# Redesigning a minibinder against ribonuclease VapC

Our target was ribonuclease VapC from Candidatus Gottesmanbacteria.

Target sequence: MFVDTNIFVDFLRGRDDAVSFFESHQTAVKTSVIVELELIDGLKSKRDIAVLQKHLFGLFDITIIQINDEISAKAESIFKDYRHSHGISINDSLIAATAISIGEPLITHNKKHFSFIRGFQSVNPY

Starting minibinder, 88 residues: MSDEEAMRELVERVVEILREAGVSEEDAERVREELRRRFSRMDGKKFKARLVQALFADSAEELVEFLADMLPDEEDLVERVRELVRRQ

The two are predicted to dock like this:
């Protein structure tokens, strides 16, 4: 299960559906390093980064997918194809490229942000 | 890391946040004891999830509301902590 930022935000806000989602898929959850960085961007101190990494991602055994040459090239192509027509962001291009590279649909509440991308699927989990 | 080790780290972070918010050493120690006791008697995954949520609360006030949910039998303690945190 490849998971977008807003699913983690729901969990951190205590939404029961999100808690149940992570409990049901504990060893199968993956996310992007871009999602990790978006969560970190909302934190107030370096101390909280360690808590996020160790106790949120570690608690649910979440795999963090890094950006490699293939993902970078796919993100470049996606951004060139959709930036001016659909307003895709750099971060969303990298997240979508990661999902395509690993062959998994993106789990997100923001299907409209990604629905125009060919060869890509997104799923709203609850 | 073991579930017990992870729980202890999370509890210590909660207690540290409460002390920084001005909670007395006596009440902070009581919170530590009660959180550790609850962990030993219930499903650890759900309890740990609540601790993580409390640590990422936007404010000490919000953290205390997660504590109220985790410590339902400690109404007087939680209310003392809540009132002190609200004055900050």
């Amino acid at each position: 299960m490849f998971v977008d930022t807003n699913i983690f935000v729901d969990f951190l806000r205590g939404r029961d559906d999100a808690v149940s989602f992570f409990e049901s898929h504990q060893t199968a959850v993956k996310t992007s390093v871009i999602v990790e960085l978006e969560l970190i961007d909302g934190l107030k101190s370096k101390r909280d980064i360690a808590v996020l990494q160790k106790h949120l991602f570690g608690l649910f055994d979440i795999t963090i997918i890094q950006i490699n040459d293939e993902i970078s090239a796919k993100a470049e192509s996606i951004f060139k194809d959709y930036r001016h027509s659909h307003g895709i962001s750099i971060n969303d291009s990298l997240i979508a490229a990661t999902a395509i590279s690993i062959g998994e649909p993106l789990i997100t509440h923001n299907k409209k942000h990604f629905s125009f991308i060919r060869g890509f699927q997104s799923v709203n989990p609850y | 890391m073991s579930d017990e080790e992870a729980m202890r780290e999370l509890v210590e972070r909660v207690v540290e946040i409460l002390r920084e918010a001005g909670v007395s050493e006596e009440d902070a120690e009581r919170v530590r004891e009660e959180l550790r006791r609850r962990f030993s008697r219930m499903d650890g995954k759900k309890f740990k999830a609540r601790l993580v949520q409390a640590l990422f609360a936007d404010s000490a006030e919000e953290l205390v509301e997660f504590l109220a949910d985790m410590l339902p039998d400690e109404e007087d303690l939680v209310e003392r902590v809540r009132e002190l945190v609200r004055r900050q």

Every structure and binding outcome here was computed rather than measured.

## Step 1: Leu55 to Met

Changing Leu55 to Met, in the binder's third helix, was predicted to stabilize the complex. The leucine had only grazed the target's Val51. Methionine settled against Val51 and His55 and made a backbone hydrogen bond to the target's Arg47. Its longer, flexible chain may have reached this surface more easily.

The pose also shifted. Binder residues Met1, Lys48 and Leu51 gained packing against the target's Leu59, Phe60 and His55, respectively, while the binder's Glu9 lost its salt bridge to Lys54 and hydrogen bond to His55. This variant became the incumbent, the design to build on.

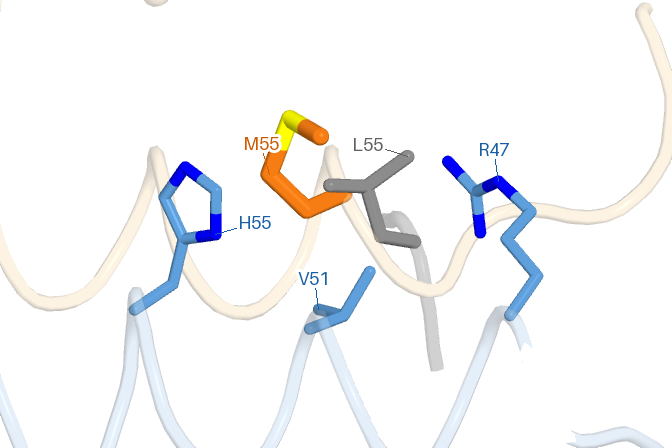
Leu55 to Met, with the old side chain gray, the new one orange, and target residues Arg47, Val51 and His55 blue. Dashes in these pictures mark polar contacts in a single prediction; some don't hold up in repeat predictions, and the text doesn't count them.

## Step 2: Ala49 to Phe and Val52 to Tyr

With Ala49 to Phe and Val52 to Tyr together, binding was expected to fall far below the incumbent's. From helix 3, Ala49 had rested on the target's Phe11 and Val19, and Val52 on its Phe11, His55 and Leu56. The variant had no reliable pose. Two added rings may have crowded a close fit, though this step could not separate their effects.

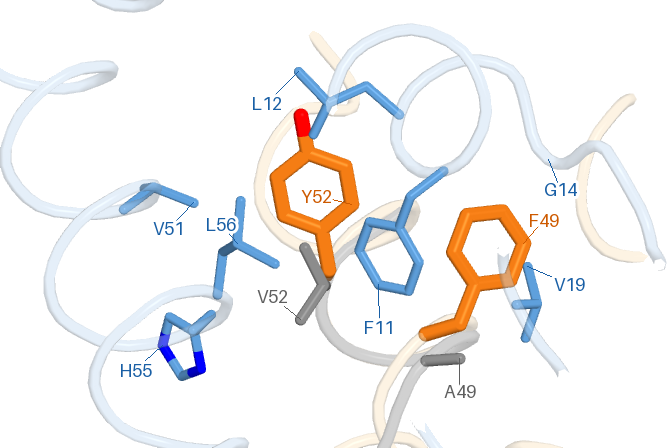
Ala49 to Phe and Val52 to Tyr, with target residues including Phe11, Val19, His55 and Leu56.

## Step 3: Val52 to Phe

Now, when it came to Val52 to Phe alone, predicted binding got much worse. Valine's packing against the target's Phe11, His55 and Leu56 gave way to an uncertain placement. Phenylalanine is also hydrophobic, so the likely problem was bulk, and valine stayed.

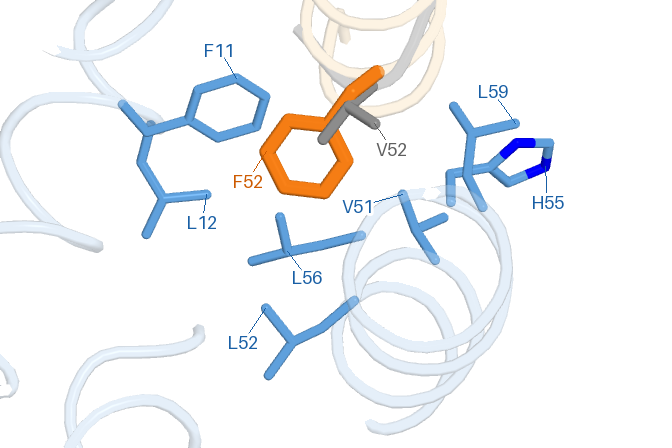
Val52 to Phe, with target residues including Phe11, His55 and Leu56.

## Step 4: Gln53 to Ile

The binder with Gln53 to Ile was predicted to bind more avidly than the incumbent. Both versions of this helix 3 residue only brushed the target's Phe11, Leu12 and Gly14, and a faint contact with its Val19 disappeared. Elsewhere, the binder's Lys46 gained a hydrogen bond to the target's Ser20. Isoleucine's particular shape may have suited this largely nonpolar patch, although the local contacts explained little. The mutation was kept.

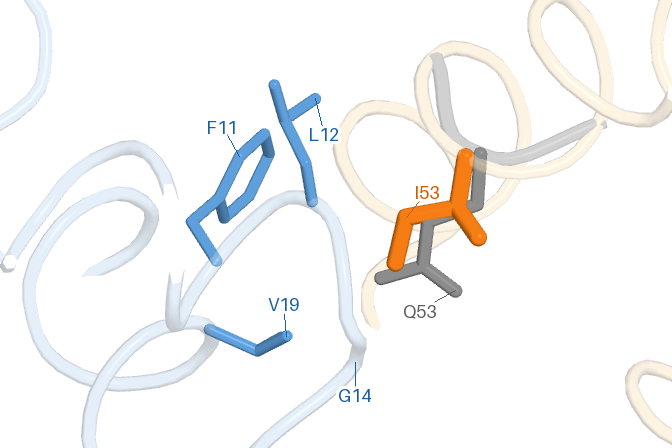
Gln53 to Ile, beside the target's Phe11, Leu12, Gly14 and Val19.

## Step 5: Leu51 to Asp

Leu51 to Asp was assessed next, and the modelled binder badly underperformed the incumbent. This helix 3 leucine had leaned on the target's His55, and with aspartate no trustworthy arrangement emerged. A short, charged side chain, costly to remove from water, was probably a poor substitute for that packing.

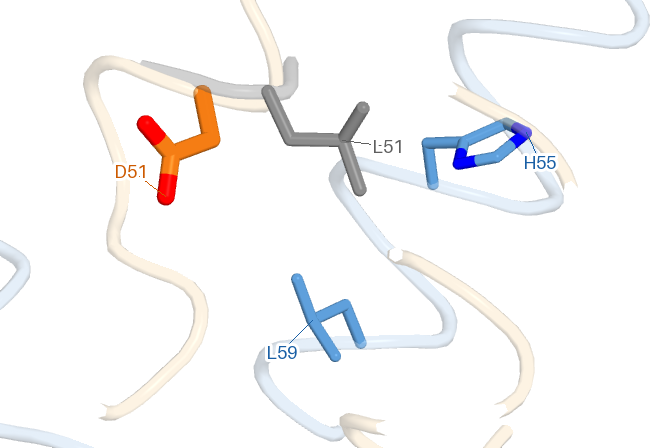
Leu51 to Asp, with the target's His55 and Leu59.

## Step 6: Lys45 to Arg

Lys45 to Arg left the predicted stability of the complex about unchanged. The lysine, in helix 3, had no lasting target contact, and arginine only skimmed the target's Glu23 and Gln26. Its binder neighbour Lys46 lost contact with the target's Val19, Ser20 and Glu23. Exchanging positive side chains here seemed to offer little, and the incumbent stood.

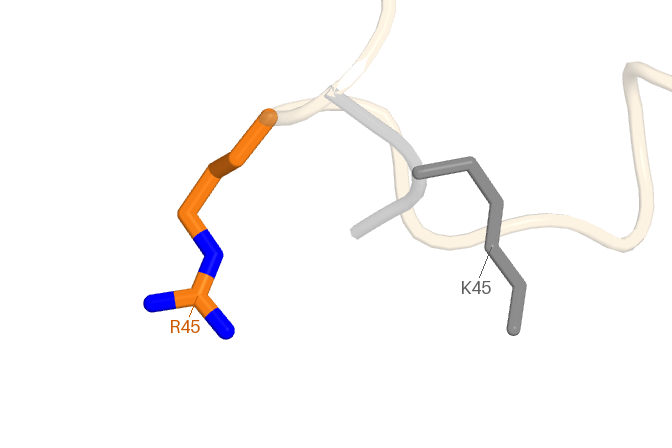
Lys45 to Arg, with the old binder laid onto the new pose and no target residue close enough to draw.

## Step 7: Ile53 to Leu

Once Ile53 to Leu was introduced, binding was expected to decrease sharply. Isoleucine had lightly touched the target's Phe11, Leu12 and Gly14, whereas the leucine variant could not be placed with confidence. The two are isomers, so branching presumably mattered more than greasiness, but such faint contacts did not explain so large a loss.

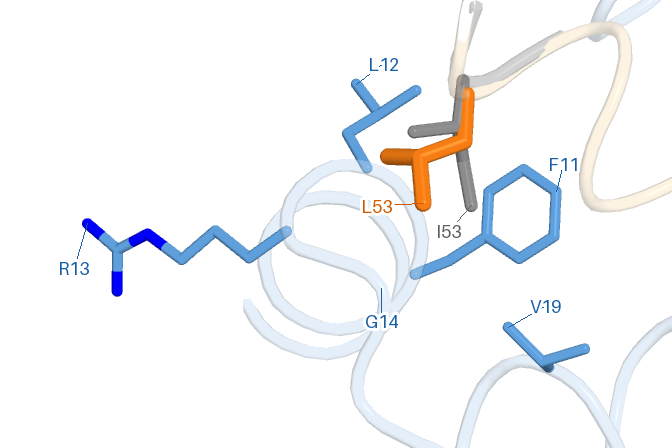
Ile53 to Leu, laid onto the earlier design's pose, with target residues including Phe11, Leu12 and Gly14.

## Step 8: Phe56 to Val

As for Phe56 to Val, modelled binding got far worse. The ring, at the end of helix 3, had nestled among the target's Leu12, Leu43, Asp48, Val51 and Leu52. Valine gave no dependable pose, probably because it was too short to fill that mostly hydrophobic pocket.

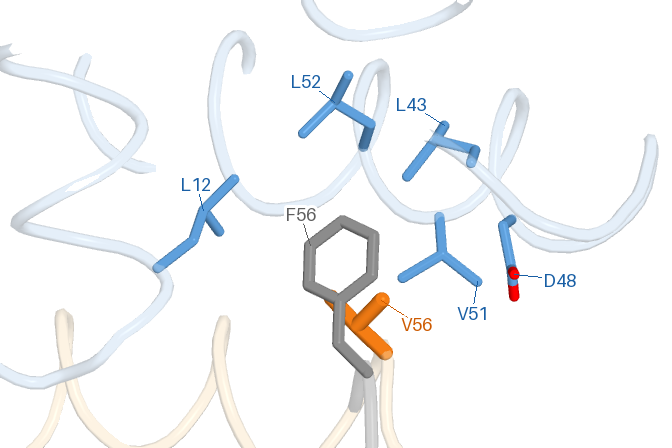
Phe56 to Val, among the target's Leu12, Leu43, Asp48, Val51 and Leu52.

## Step 9: Phe56 to Tyr

The binder carrying Phe56 to Tyr was expected to bind much less avidly than the incumbent. Tyrosine preserved the ring, yet the docking became uncertain. Its hydroxyl may have found neither room nor a hydrogen-bond partner among the target leucines that had surrounded phenylalanine.

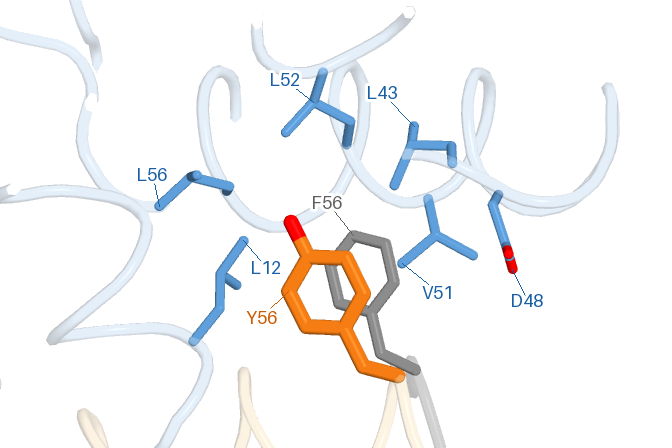
Phe56 to Tyr, laid onto the earlier design's pose, with target residues including Leu12, Leu43 and Leu52.

## Step 10: Phe56 to Arg

When Phe56 to Arg was assessed, the binder fell far short of the incumbent in the predictions. You might imagine arginine pairing with the target's Asp48, but no convincing complex formed. The ring's other partners had all been nonpolar, and burying a charge among them was probably too costly.

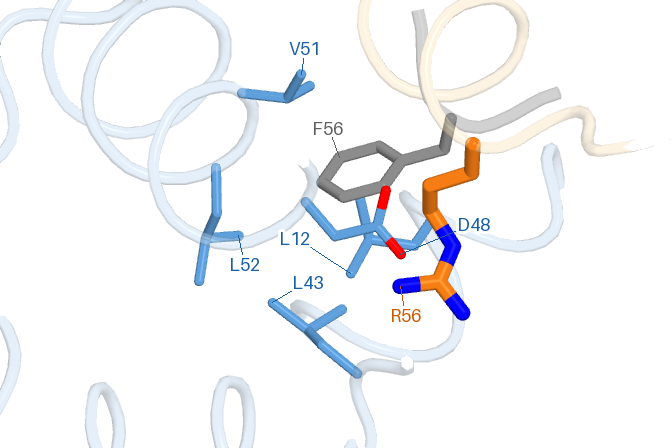
Phe56 to Arg, with the target's Leu12, Leu43, Asp48, Val51 and Leu52.

## Step 11: Leu51 to Met and Phe56 to Ser

Combining Leu51 to Met with Phe56 to Ser was predicted to destabilize the complex severely. Leucine had lain against the target's His55 and phenylalanine in the pocket, and without them the pose was unresolved. Small, polar serine was the likelier cause, given the earlier Phe56 mutations, but methionine was never tested alone.

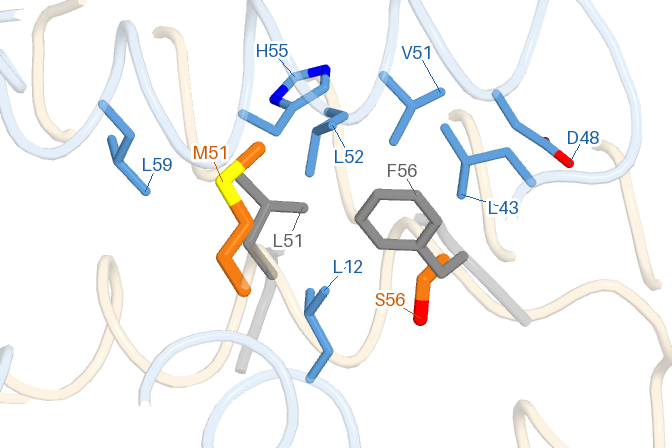
Leu51 to Met and Phe56 to Ser, with target residues including Leu12, Leu43, His55 and Leu59.

## Step 12: Phe56 to Ile

With Phe56 to Ile, binding was expected to drop steeply relative to the incumbent. No clear arrangement replaced the ring's contacts with the target's leucines and Val51. Hydrophobicity alone was apparently insufficient, suggesting that the pocket needed phenylalanine's reach and flat shape.

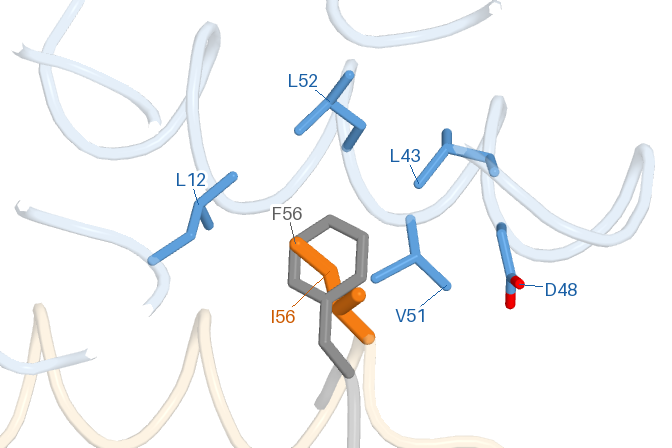
Phe56 to Ile, among the target's Leu12, Leu43, Asp48, Val51 and Leu52.

## Step 13: Lys48 to Ser

When it came to Lys48 to Ser, computed binding worsened greatly. This helix 3 lysine had done two jobs, hydrogen bonding to the target's Gln26 and lying against its Phe60. Serine was probably too short for either, and the binder found no settled position.

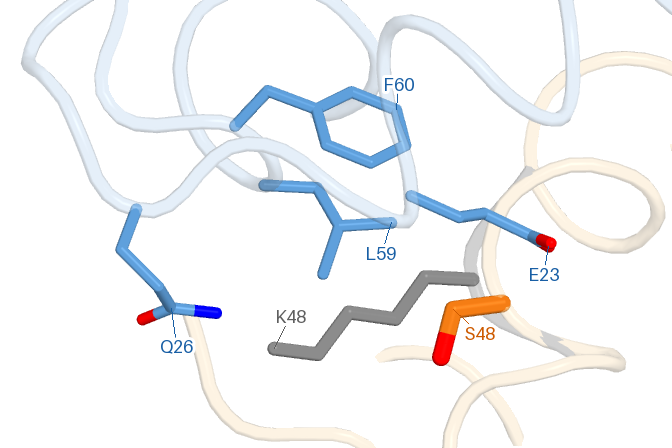
Lys48 to Ser, with the target's Glu23, Gln26, Leu59 and Phe60.

## Step 14: Lys48 to His

The binder with Lys48 to His was predicted to bind far less avidly than the incumbent. Its placement, too, was doubtful. Histidine can both pack and hydrogen bond, but its rigid, mostly neutral ring perhaps could not span the target's Phe60 and Gln26 as flexible lysine had.

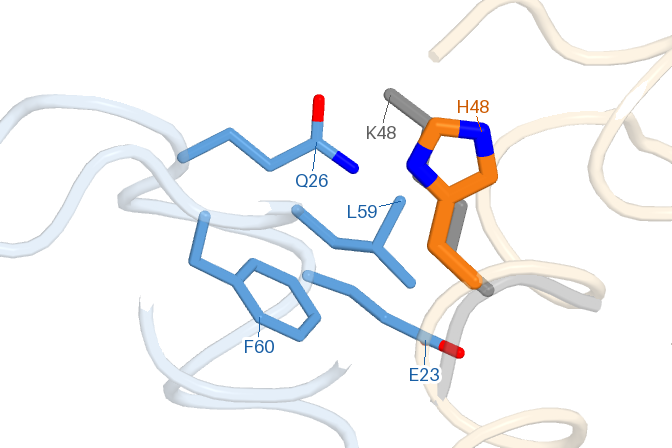
Lys48 to His, with the target's Glu23, Gln26, Leu59 and Phe60.

## Step 15: Ala57 to Val and Asp69 to Arg

Ala57 to Val and Asp69 to Arg were assessed together, and the modelled binder far outperformed the incumbent. Position 57, in a binder loop, had no persistent target contact before or after. Asp69, in helix 4, had none either, but arginine hydrogen bonded to the backbone of the target's Arg13 and rested against Gly14.

Elsewhere, the binder's Arg50 gained a salt bridge to the target's Glu23, its Lys45 a backbone hydrogen bond to Gln26, and its Val52 packing against Phe60. Its Lys46 let go of the target's Val19, Ser20 and Glu23. Arginine's reach may have extended the interface, and valine may have reshaped the loop, but neither mutation was isolated. Both were carried forward.

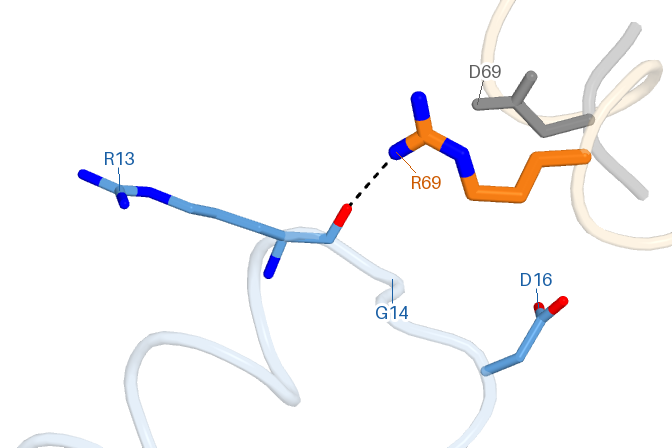
Asp69 to Arg, with the target's Arg13, Gly14 and Asp16.

## Step 16: Phe56 to Lys and Met70 to Ser

Phe56 to Lys with Met70 to Ser strongly destabilized the predicted complex. Phe56 had still occupied its pocket, while Met70, in helix 4, had covered the target's Gly14. The variant yielded no credible pose. A buried charge, lost packing at Gly14, or both could have been responsible.

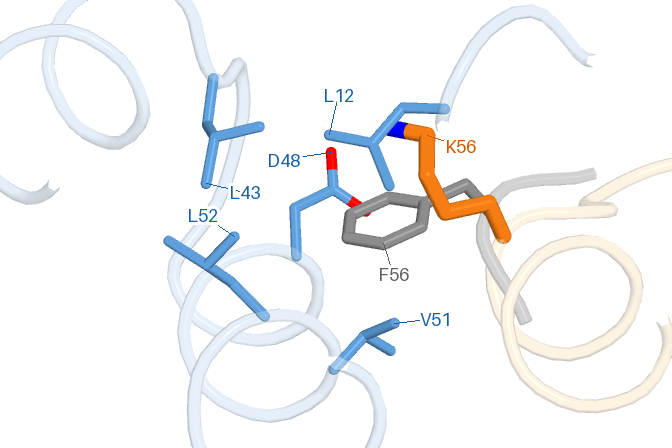
Phe56 to Lys, among the target's Leu12, Leu43, Asp48, Val51 and Leu52.

## Step 17: Leu51 to Phe

After Leu51 to Phe, binding was expected to decrease relative to the incumbent. Like leucine, the ring sat against the target's His55 and Leu59. The binder's Met1 lost its contact with Leu59, while its Glu9, Lys45 and Lys46 picked up the target's His55, Gln26 and Glu23, respectively. The extra bulk may have disturbed the fit, though the contacts gave no clear explanation. Leucine stayed.

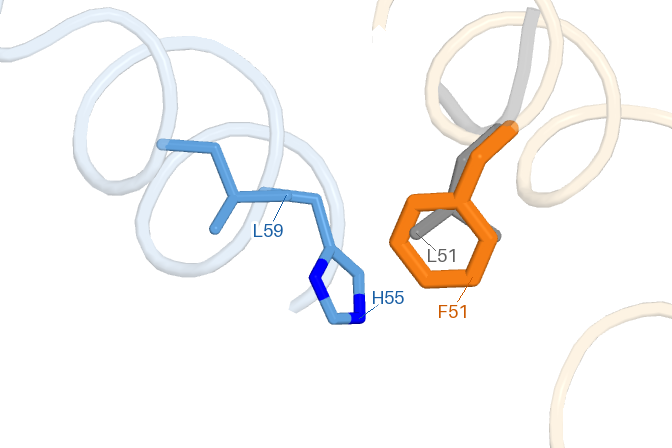
Leu51 to Phe, with the target's His55 and Leu59.

## Step 18: Arg13 to Gln

Now, for the binder's Arg13 to Gln, predicted binding got far worse. This helix 1 arginine had sat near the target's Arg47, and glutamine removed that apparent repulsion without making a stable contact. However, the binder's Arg50 lost its salt bridge to Glu23 and its Lys45 lost the bond to Gln26, while its Lys46 and Ala49 gained packing against the target's Glu23. The harm therefore seemed indirect, and arginine was retained.

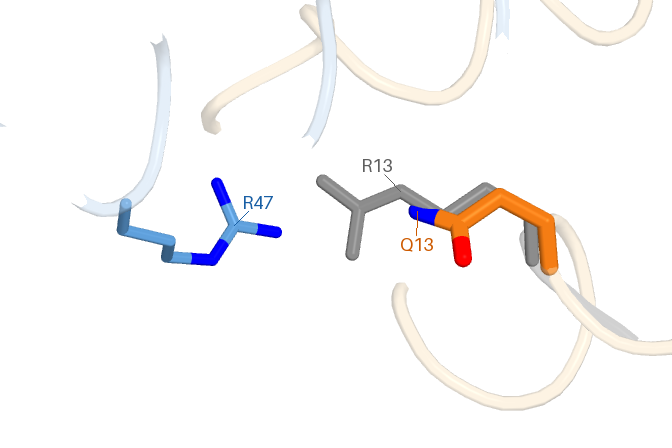
The binder's Arg13 to Gln, with the target's Arg47.

## The final design

The best design came from step 15 and carried Gln53 to Ile, Leu55 to Met, Ala57 to Val and Asp69 to Arg. It was predicted to bind far better than the start, with a confidently modelled interface.

Final sequence: MSDEEAMRELVERVVEILREAGVSEEDAERVREELRRRFSRMDGKKFKARLVIAMFVDSAEELVEFLARMLPDEEDLVERVRELVRRQ

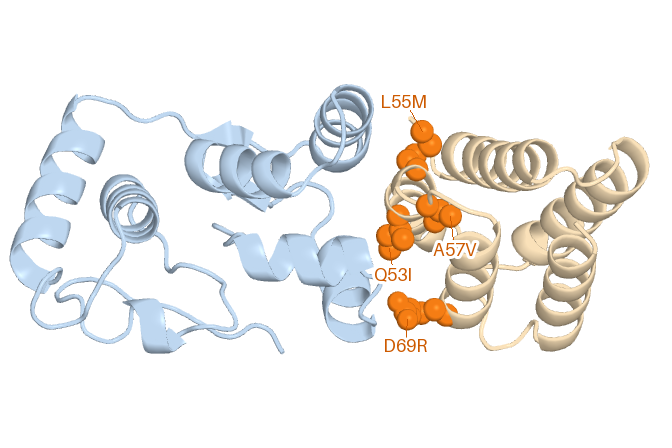
The whole final complex, with the target pale blue, the binder pale orange, and side chains that differ from the start as orange spheres.

## What this target wanted

The predictions favored a closely fitted helix 3. That meant phenylalanine at binder position 56, in the target's leucine-rich pocket, compact Ala49 and Val52 against the target's Phe11, and Leu51 and Met55 against its His55. At binder position 53, isoleucine was preferred to glutamine, and strongly to leucine.

Around that core, they favored long, positive binder side chains: Lys48 against the target's Phe60, Arg50 paired with its Glu23, and Arg69, tested only alongside Val57, reaching its Arg13 backbone.

They disfavored smaller, hydroxylated or charged replacements for the binder's Phe56, rings at 52, aspartate or phenylalanine at 51, and shorter residues at 48. They also favored keeping the binder's Arg13, even with a like charge nearby.